# Minibinder mutants against a Bacteroides family 88 glycosyl hydrolase

The target was a family 88 glycosyl hydrolase from Bacteroides, possibly a single domain of it.

Target sequence: MVDGKTQSAGSEAKAIVLRKEFTEEKDLFSIDYTSAYSTPNLDKLIRTFVYDRQGEGSFTVSDEFTADTPIRFETAITTQADWKVLDDTRLLLTSGTEQMIVNIEASGKVAFTSETIEVNAPAYTRIGIALKEQSEKGYIRLKMQAKQL

Starting binder, the first reference: MSFLEKFVIQNMAAHLGEILGPNYTVESSDDSVRVIRKDDDDDYELLRISPDGKDFEFDEDFEIII

Modelled complex:
Amino acid sequence: MVDGKTQSAGSEAKAIVLRKEFTEEKDLFSIDYTSAYSTPNLDKLIRTFVYDRQGEGSFTVSDEFTADTPIRFETAITTQADWKVLDDTRLLLTSGTEQMIVNIEASGKVAFTSETIEVNAPAYTRIGIALKEQSEKGYIRLKMQAKQL
Amino acid sequence: MSFLEKFVIQNMAAHLGEILGPNYTVESSDDSVRVIRKDDDDDYELLRISPDGKDFEFDEDFEIII
Repeated sequence: MVDGKTQSAGSEAKAIVLRKEFTEEKDLFSIDYTSAYSTPNLDKLIRTFVYDRQGEGSFTVSDEFTADTPIRFETAITTQADWKVLDDTRLLLTSGTEQMIVNIEASGKVAFTSETIEVNAPAYTRIGIALKEQSEKGYIRLKMQAKQL
Repeated sequence: MSFLEKFVIQNMAAHLGEILGPNYTVESSDDSVRVIRKDDDDDYELLRISPDGKDFEFDEDFEIII
């Protein structure tokens, strides 16, 4: 049927689970979400989540990409916490008496943007983290850990 | 729930929600993130993640069709 075939043909977007590990100590979840974007020159885009419960815990979100032409790449953090930039590779998030450091590893220098999203209650902040230079290959890795004083 | 645990739930839901089309719902609550596919007759839970690590399964053929 003409209408029915569009789900599986040509223009279909997919997110494919590449790896999953769920244990008491650590969760790992890796997906190929290349087809979620309408950028035809994108060859590969993989996001990996790691939630490590050992010690004080940590959460890592990693993105890696390859493309046939230079592309702009941006990832984000969503939070209702207060936040500030500590330096080119670190953010501080503060929620009441608790603090969290975001450590940034990337294939190049990053720029930060901020947007308040009020369409849902309660409102939240989207912190954009983007590679300053377009590239054919790149990555951004964000590691969130509780701050030790 | 700790600040980190809430952050994990919120950011998992946000990242998955950016990818998913209108046939999917990402639900976040105090203790989980869930990805649900809505069909005419049924809802399918494709993914559930809890910050305490108590159990999660997902559809082995987890594939998002927009």

All structures and outcomes here were computed predictions, not assay measurements.

## E18I

With E18I made, binding to the target was predicted to be poorer. Binder Glu18, in helix 1, had only grazed target Arg47, whereas Ile18 lay against target Gln7 and formed a backbone hydrogen bond to it. Farther away, binder Leu47 left target Phe29, and binder Ser50 and Pro51 lost their backbone hydrogen bonds to target Arg53. Removing an acid near an arginine may have shifted how the binder sat. The starting design remained the reference.

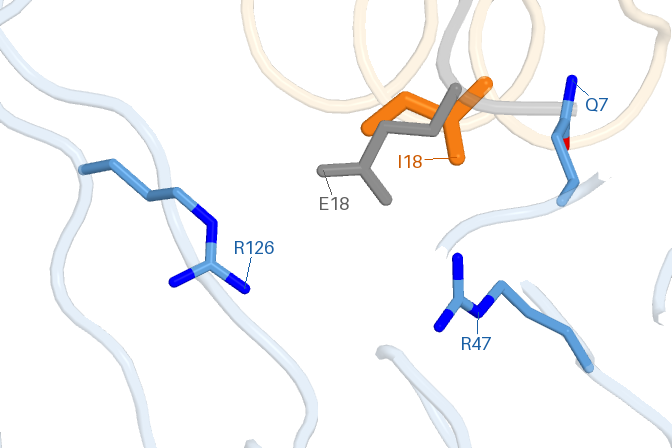
E18I near target Gln7, Arg47 and Arg126, with the old side chain in gray, the new one in orange and target residues in blue. In every panel, a dashed line is a polar contact in that particular model; some don't hold up in repeat predictions, and the text doesn't count them.

## I19M

The prediction for I19M was improved binding. In helix 1, binder Ile19 had reached only target Tyr33, while Met19 also met target Ile31, Arg47 and Phe49. The longer, unbranched side chain probably fitted farther into this largely nonpolar patch. The gain came even though binder Glu63 lost its salt bridge to target Lys14. I19M was carried forward in the new reference.

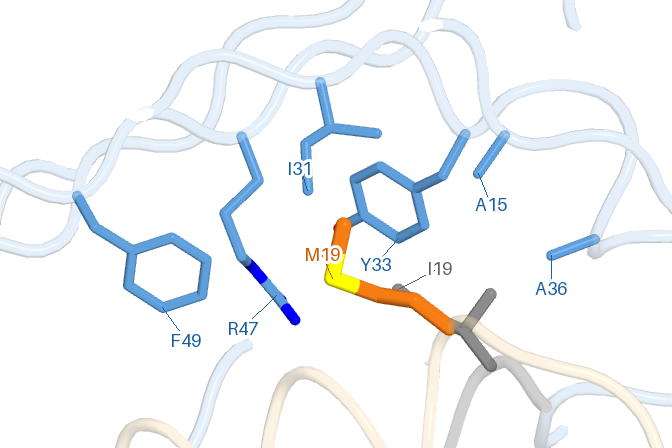
I19M among target Ile31, Tyr33, Arg47 and Phe49.

## L4Y+F7D+M19Q

Computed affinity after L4Y+F7D+M19Q turned out far lower. The mutant could not be placed reliably, so only the old contacts offered clues. Binder Leu4 had rested on target Tyr51, Gly57, Ser58 and Met100, and binder Phe7 on target Phe59, Ile77, Leu93, Met100 and Met144. Burying an aspartate among those hydrophobic residues was a likely cost, but it could not be separated from enlarging position 4 or making position 19 polar. None of the mutations was kept.

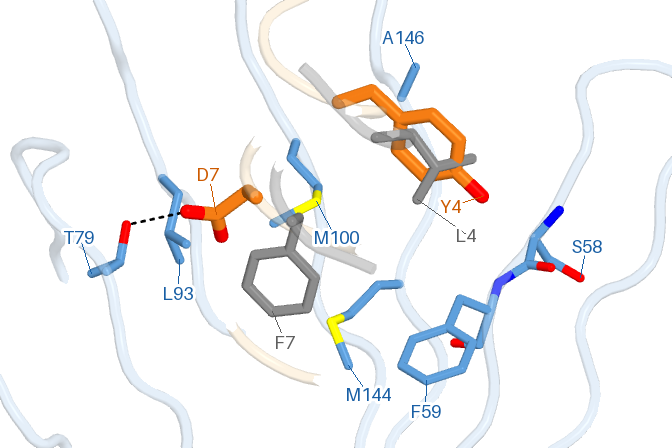
L4Y and F7D with target Ser58, Phe59, Leu93, Met100 and Met144.

## F3I+N11Y

With F3I+N11Y, the binder was predicted to hold the target about as firmly as the reference did. Near the start of helix 1, binder Ile3 kept most of the phenylalanine's contacts but missed target Ala81 and Leu93. Binder Asn11 had hydrogen-bonded to the backbone of target Thr78. Tyr11 instead bonded to target Arg47 and lay against target Phe49, Phe59 and Val61. New contacts may have offset lost ones, though neither mutation was tested alone. The reference stayed unchanged.

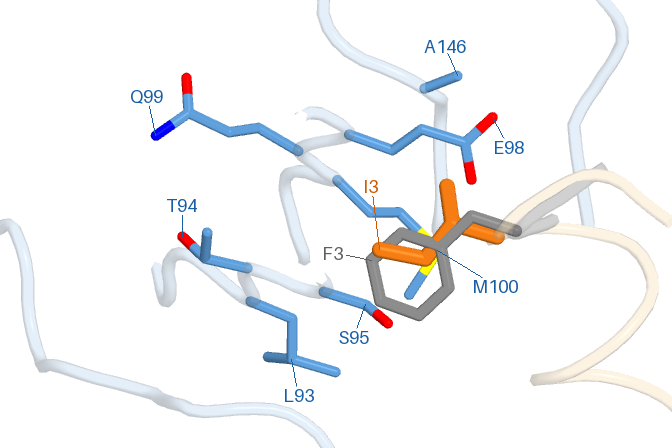
F3I beside target Leu93, Thr94, Ser95, Glu98, Gln99 and Met100.

## F7R+P22D

Placed in the reference, F7R+P22D appeared strongly unfavorable to predicted binding, and no dependable arrangement of the complex emerged. Binder Pro22, in a loop, had made no consistent target contact, while binder Phe7 had occupied the hydrophobic pocket around target Phe59, Ile77 and Met100. That made the arginine the likelier cause, since its charged end is costly to take out of water. Both mutations were dropped.

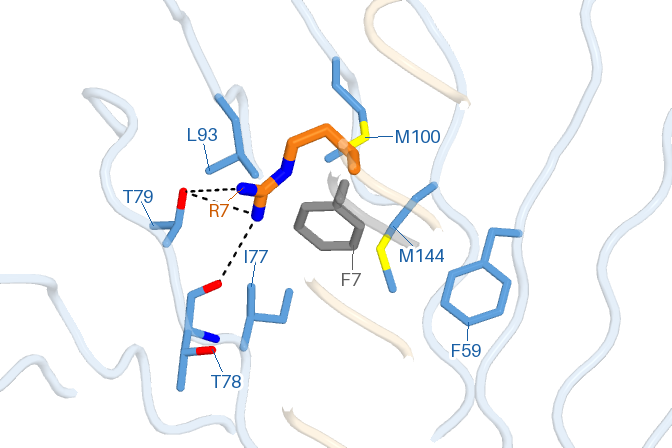
F7R with target Phe59, Ile77, Leu93, Met100 and Met144.

## P51V+I65L

As for P51V+I65L, this mutant was predicted to bind more tightly. Both positions lay in binder loops. Val51 kept the backbone hydrogen bond that the proline had made to target Arg53. Near the binder's C terminus, Ile65 had only brushed target Ser11, whereas Leu65 settled against target Ala15, and binder Ile64 came away from target Lys14. Either a better seated tail or a freer backbone at position 51 could have helped. Both mutations joined I19M in the reference.

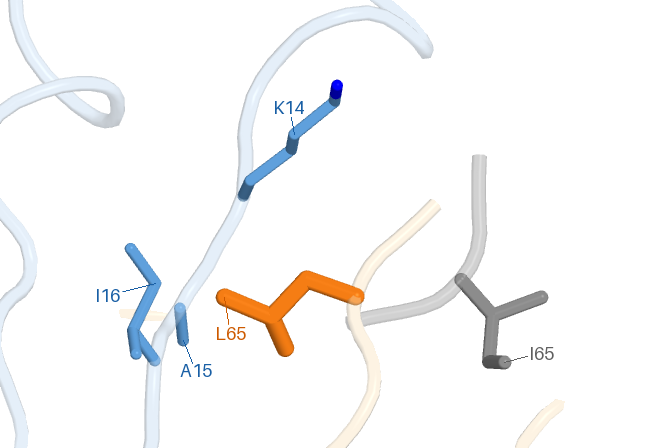
I65L near target Lys14, Ala15 and Ile16, with the old binder laid onto the new pose.

## N11I

Once N11I was made, binding was expected to be far poorer. Binder Ile11 touched target Phe59, Ile77 and Thr78, but could not replace the asparagine's hydrogen bond to the Thr78 backbone. Earlier in the helix, binder Phe3 lost contact with target Ala81, Leu93 and Thr94. The tyrosine tolerated here alongside F3I had found another polar partner, so isoleucine may have suffered from offering no side-chain hydrogen bond, or from branching close to the backbone. The reference kept Asn11.

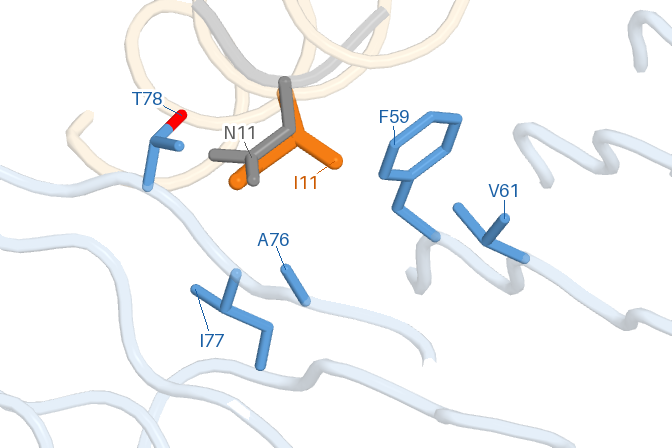
N11I beside target Phe59, Val61, Ala76, Ile77 and Thr78.

## F7K+L16E+L20I

The prediction for F7K+L16E+L20I was severely impaired binding, with the binder's position left uncertain. In the reference, binder Phe7 had filled its hydrophobic pocket, binder Leu16 had leaned on target Phe49, and binder Leu20 had made a backbone hydrogen bond to target Gln7. Putting charges on the nonpolar face of helix 1 probably did the damage, although no single mutation could be blamed. The set was discarded.

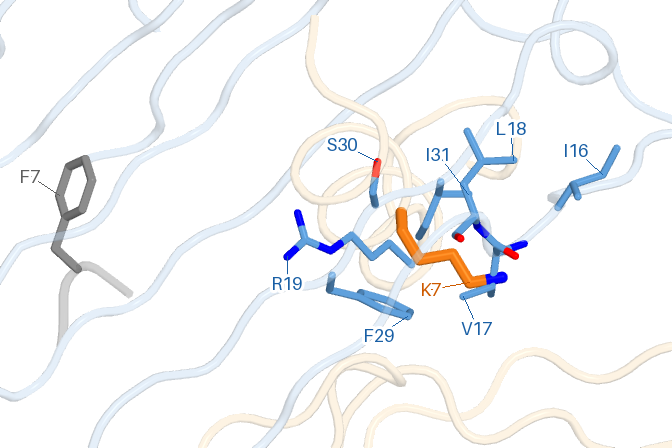
F7K, with the mutant laid onto the earlier design's pose, shown with target Ile16, Val17, Leu18, Arg19, Phe29 and Ile31.

## M19E

Modelled affinity following M19E came out far lower. Binder Glu19 formed a salt bridge with target Arg47 and still touched target Tyr33, but gave up the methionine's contacts with target Ile31 and Phe49. Binder Glu18 lost its own bridge to that arginine, so one ion pair merely replaced another. Binder His15 and Leu16 also parted from target Val61 and Phe49, respectively. Nonpolar packing seemed to matter more here than charge pairing, and Met19 stayed.

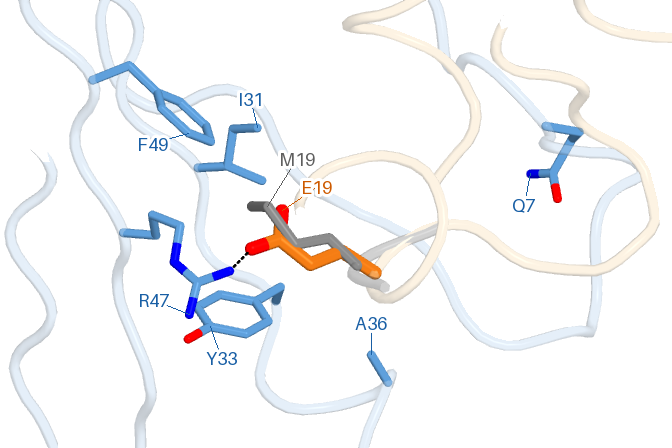
M19E among target Ile31, Tyr33, Arg47 and Phe49.

## M19W

With M19W, the modelled binder held the target less firmly. Binder Trp19 kept target Ile31 and Tyr33, reached target Ala15 and made a backbone hydrogen bond to target Gln7. It no longer touched target Arg47 or Phe49, and binder Leu16 also lost that phenylalanine. Being hydrophobic was apparently not enough, as the rigid ring may not have fitted where flexible methionine did. The mutation was not kept.

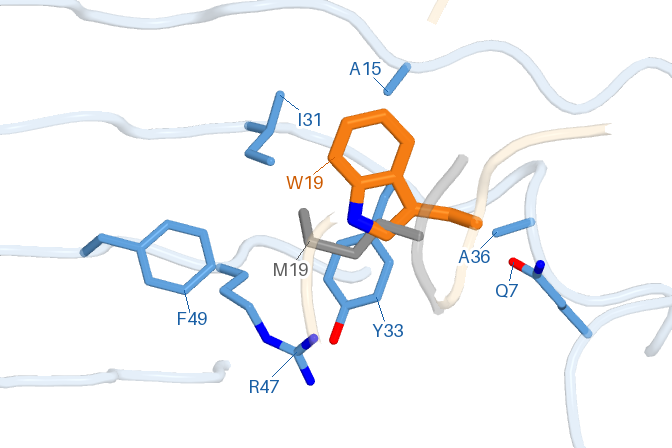
M19W with target Gln7, Ala15, Ile31, Tyr33, Arg47 and Phe49.

## E5K+P22H+F56V

Introduced into the reference, E5K+P22H+F56V seemed unfavorable to computed binding. Binder position 5 only skimmed target Tyr51 with either side chain, and binder His22 lost the proline's faint contact with target Gly10. Binder Val56 still met target Phe22, though with a smaller side chain. Elsewhere, binder Met12 and Leu16 lost target Phe59 and Phe49, respectively, and binder Ser50 lost its backbone bond to target Arg53. The contacts did not reveal which mutation was responsible. None was carried forward.

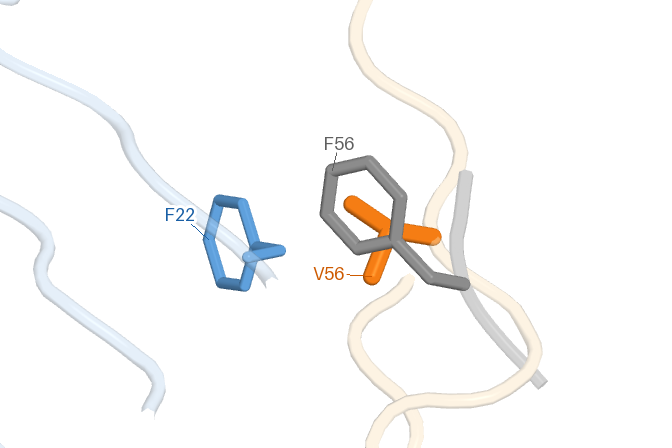
F56V next to target Phe22.

## H15W

In the case of H15W, the mutant was predicted to bind much like the reference. In helix 1, binder Trp15 preserved the histidine's hydrogen bond to the backbone of target Ala76 and its packing against target Arg47, Phe49 and Val61. It lost the hydrogen bond to the arginine and gained target Phe59, which binder Phe7 gave up. Both side chains offer an aromatic ring with an NH donor, which may explain the even trade. His15 was retained.

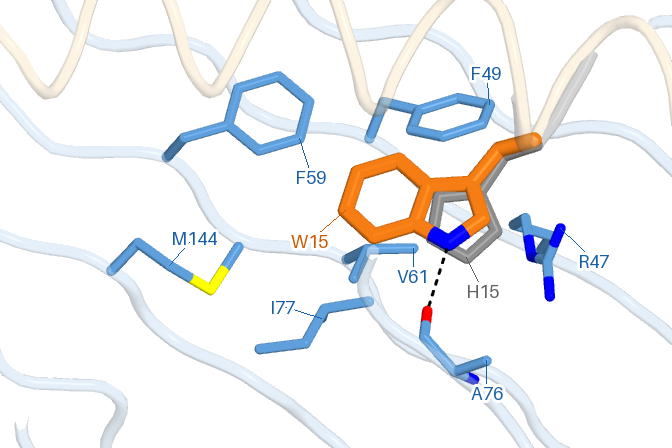
H15W among target Arg47, Phe49, Phe59, Val61 and Ala76.

## Y44K+F56S+F58Y

When Y44K+F56S+F58Y was made, binding was predicted to be better. Binder position 44, in strand 3, had no lasting target contact before or after. In the binder's loop, Ser56 exchanged the phenylalanine's contact with target Phe22 for hydrogen bonds to target Asp27 and Arg53. Binder Tyr58 kept target Lys20 and took up Phe22, leaving target Val17 and Phe29.

Serine may have suited this charged edge while tyrosine covered the vacated ring, but no mutation was isolated. All three entered the reference.

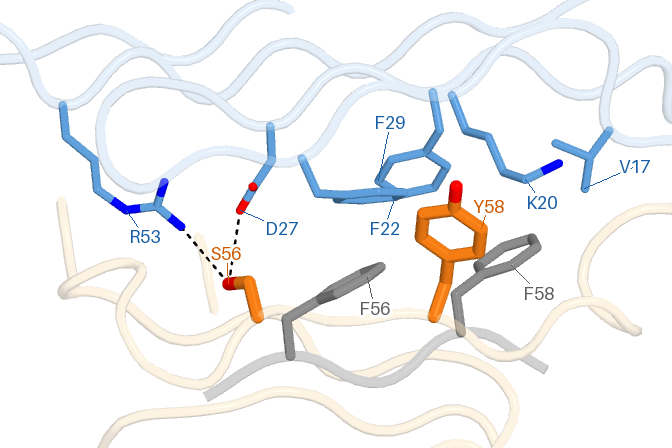
F58Y and F56S with target Val17, Lys20, Phe22, Asp27, Phe29 and Arg53.

## Q10R+L46I+S50R

The computed result for Q10R+L46I+S50R was impaired binding. Binder Arg10, like the glutamine, touched target Thr78 and hydrogen-bonded to target Gln80. In the binder's strand 3, position 46 still had no regular target partner, and Arg50 kept the backbone bond to target Arg53. The mutated sites therefore explained little, although elsewhere binder Leu4, Asn11 and Met12 lost packing against target Met144, Thr78 and Phe29, respectively. The reference did not change.

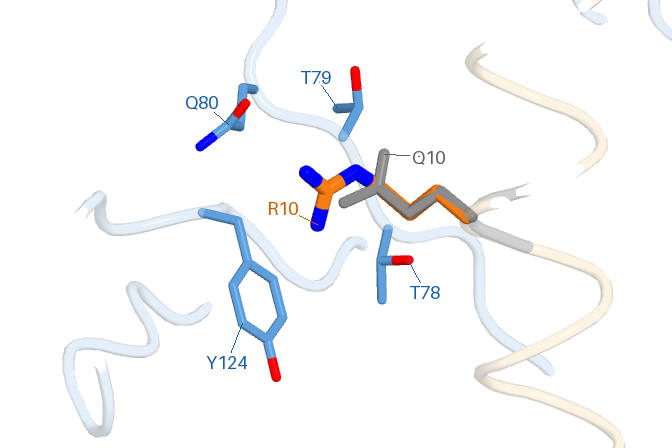
Q10R near target Thr78, Thr79, Gln80 and Tyr124.

## N11T

Predicted affinity after N11T turned out far lower. Binder Thr11 touched target Phe59 but lost the hydrogen bond to the backbone of target Thr78. Its helix neighbors let go as well: binder Gln10 lost target Thr78 and Gln80, and binder His15 lost its bond to target Ala76. Threonine is polar, but was probably too short to reach the asparagine's partner, and like isoleucine it branches next to the backbone. Asn11 stayed in the reference.

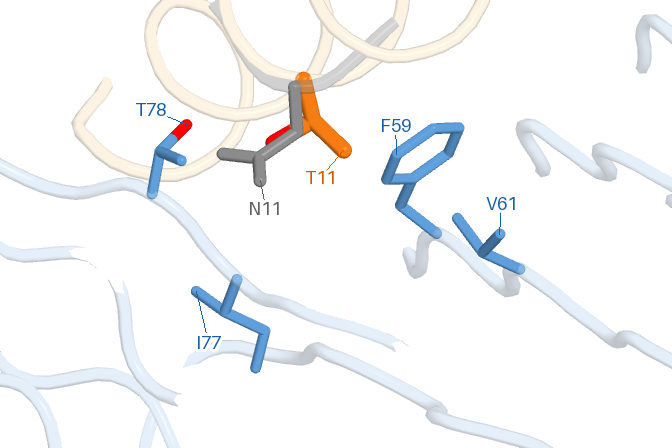
N11T beside target Phe59, Val61, Ile77 and Thr78.

## S2T

With S2T, the binder was expected to hold the target about as firmly. Binder position 2, just ahead of helix 1, made only glancing contact with target Glu98 as either residue, so the added methyl group probably had little to act on. Binder Pro22 lost target Ser11 at no evident cost. The mutation was not adopted.

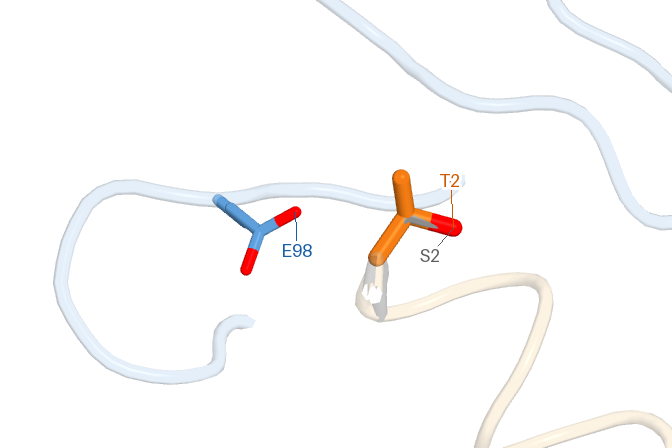
S2T next to target Glu98.

## K38I

Added to the reference, K38I seemed inconsequential for predicted binding. Neither lysine nor isoleucine in this binder loop made a persistent target contact, which probably explained why exchanging a charge for a hydrophobic group mattered so little. The reference kept Lys38.

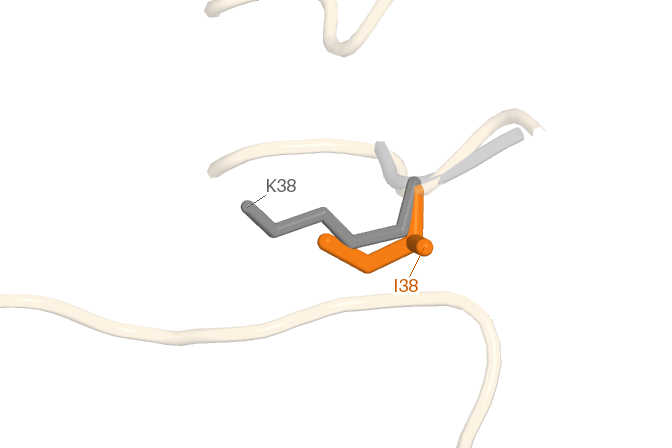
K38I, with no target residue close enough to be drawn.

## S50R+E63D

As for S50R+E63D, the modelled mutant bound about as well as the reference. Binder Arg50 retained the backbone hydrogen bond to target Arg53. Binder Asp63, though shorter than glutamate, kept both the salt bridge to target Lys20 and the backbone pairing with target Val17. Main-chain bonds and a conserved charge plausibly accounted for the tolerance. Binder Ser56 lost its bonds to target Asp27 and Arg53, suggesting that these were not essential. Neither mutation was kept.

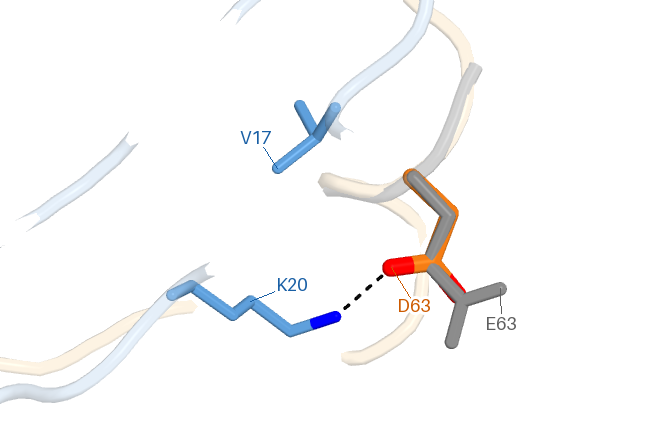
E63D with target Val17 and Lys20.

## M12I

With M12I made, binding was expected to be poorer. From the middle of helix 1, binder Met12 had spanned target Phe29, Phe49 and Phe59, whereas Ile12 reached only Phe59. Binder Gln10 also lost its hydrogen bond to target Gln80, and binder Glu63 its backbone pairing with target Val17. As at position 19, methionine's reach and flexibility seemed to suit the surface better than a short, branched side chain. Met12 was retained.

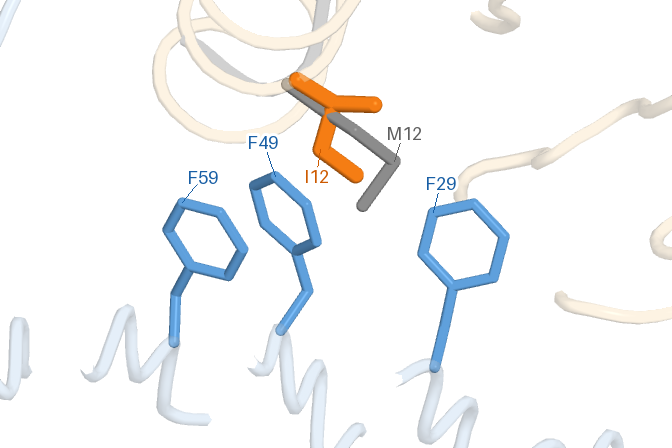
M12I among target Phe29, Phe49 and Phe59.

## I19M+Y44K+P51V+F56S+F58Y+I65L

The best design overall combined I19M, P51V+I65L and Y44K+F56S+F58Y. It was predicted to bind far better than the starting binder, and its interface was modelled with confidence.

Final sequence: MSFLEKFVIQNMAAHLGEMLGPNYTVESSDDSVRVIRKDDDDDKELLRISVDGKDSEYDEDFEILI

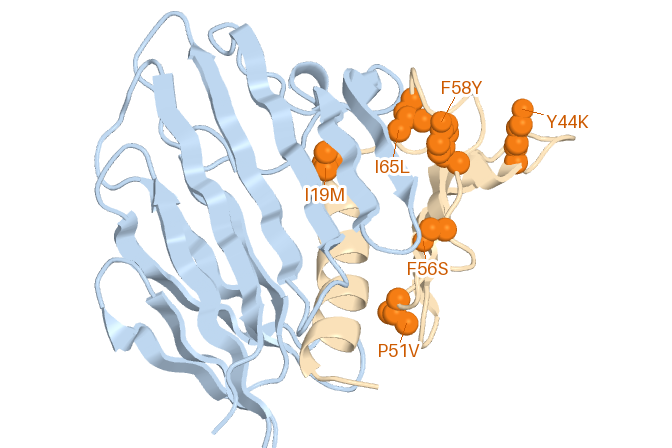
The whole final complex, with the target in pale blue, the binder in pale orange and the side chains that differ from the start as orange spheres.

## What the predictions favored for this target

The predictions favored a binder helix with a broad hydrophobic face. Binder Phe3, Leu4 and Phe7 gathered around target Met100, while binder Val8, Met12 and Leu16 covered the aromatic surface of target Phe29, Phe49, Tyr51 and Phe59. Long, flexible, nonpolar side chains did best at binder positions 12 and 19, where methionine beat every alternative tried.

They also favored hydrogen bonds from that helix to the target backbone, with binder Asn11 reaching target Thr78 and an aromatic donor at position 15, histidine or tryptophan, reaching target Ala76. Beyond the helix, binder positions 50, 51, 63 and 65 made backbone hydrogen bonds and accepted some side-chain changes. Binder Val51 with Leu65, and Ser56 with Tyr58 and Lys44, were favored as sets.

The changes to avoid were isoleucine or threonine at binder position 11, isoleucine at 12 or 18, and glutamate or tryptophan at 19. Every mutant with a charge at position 7 also fared far worse, though always alongside other mutations. Changes at the peripheral positions 2 and 38 brought no predicted gain.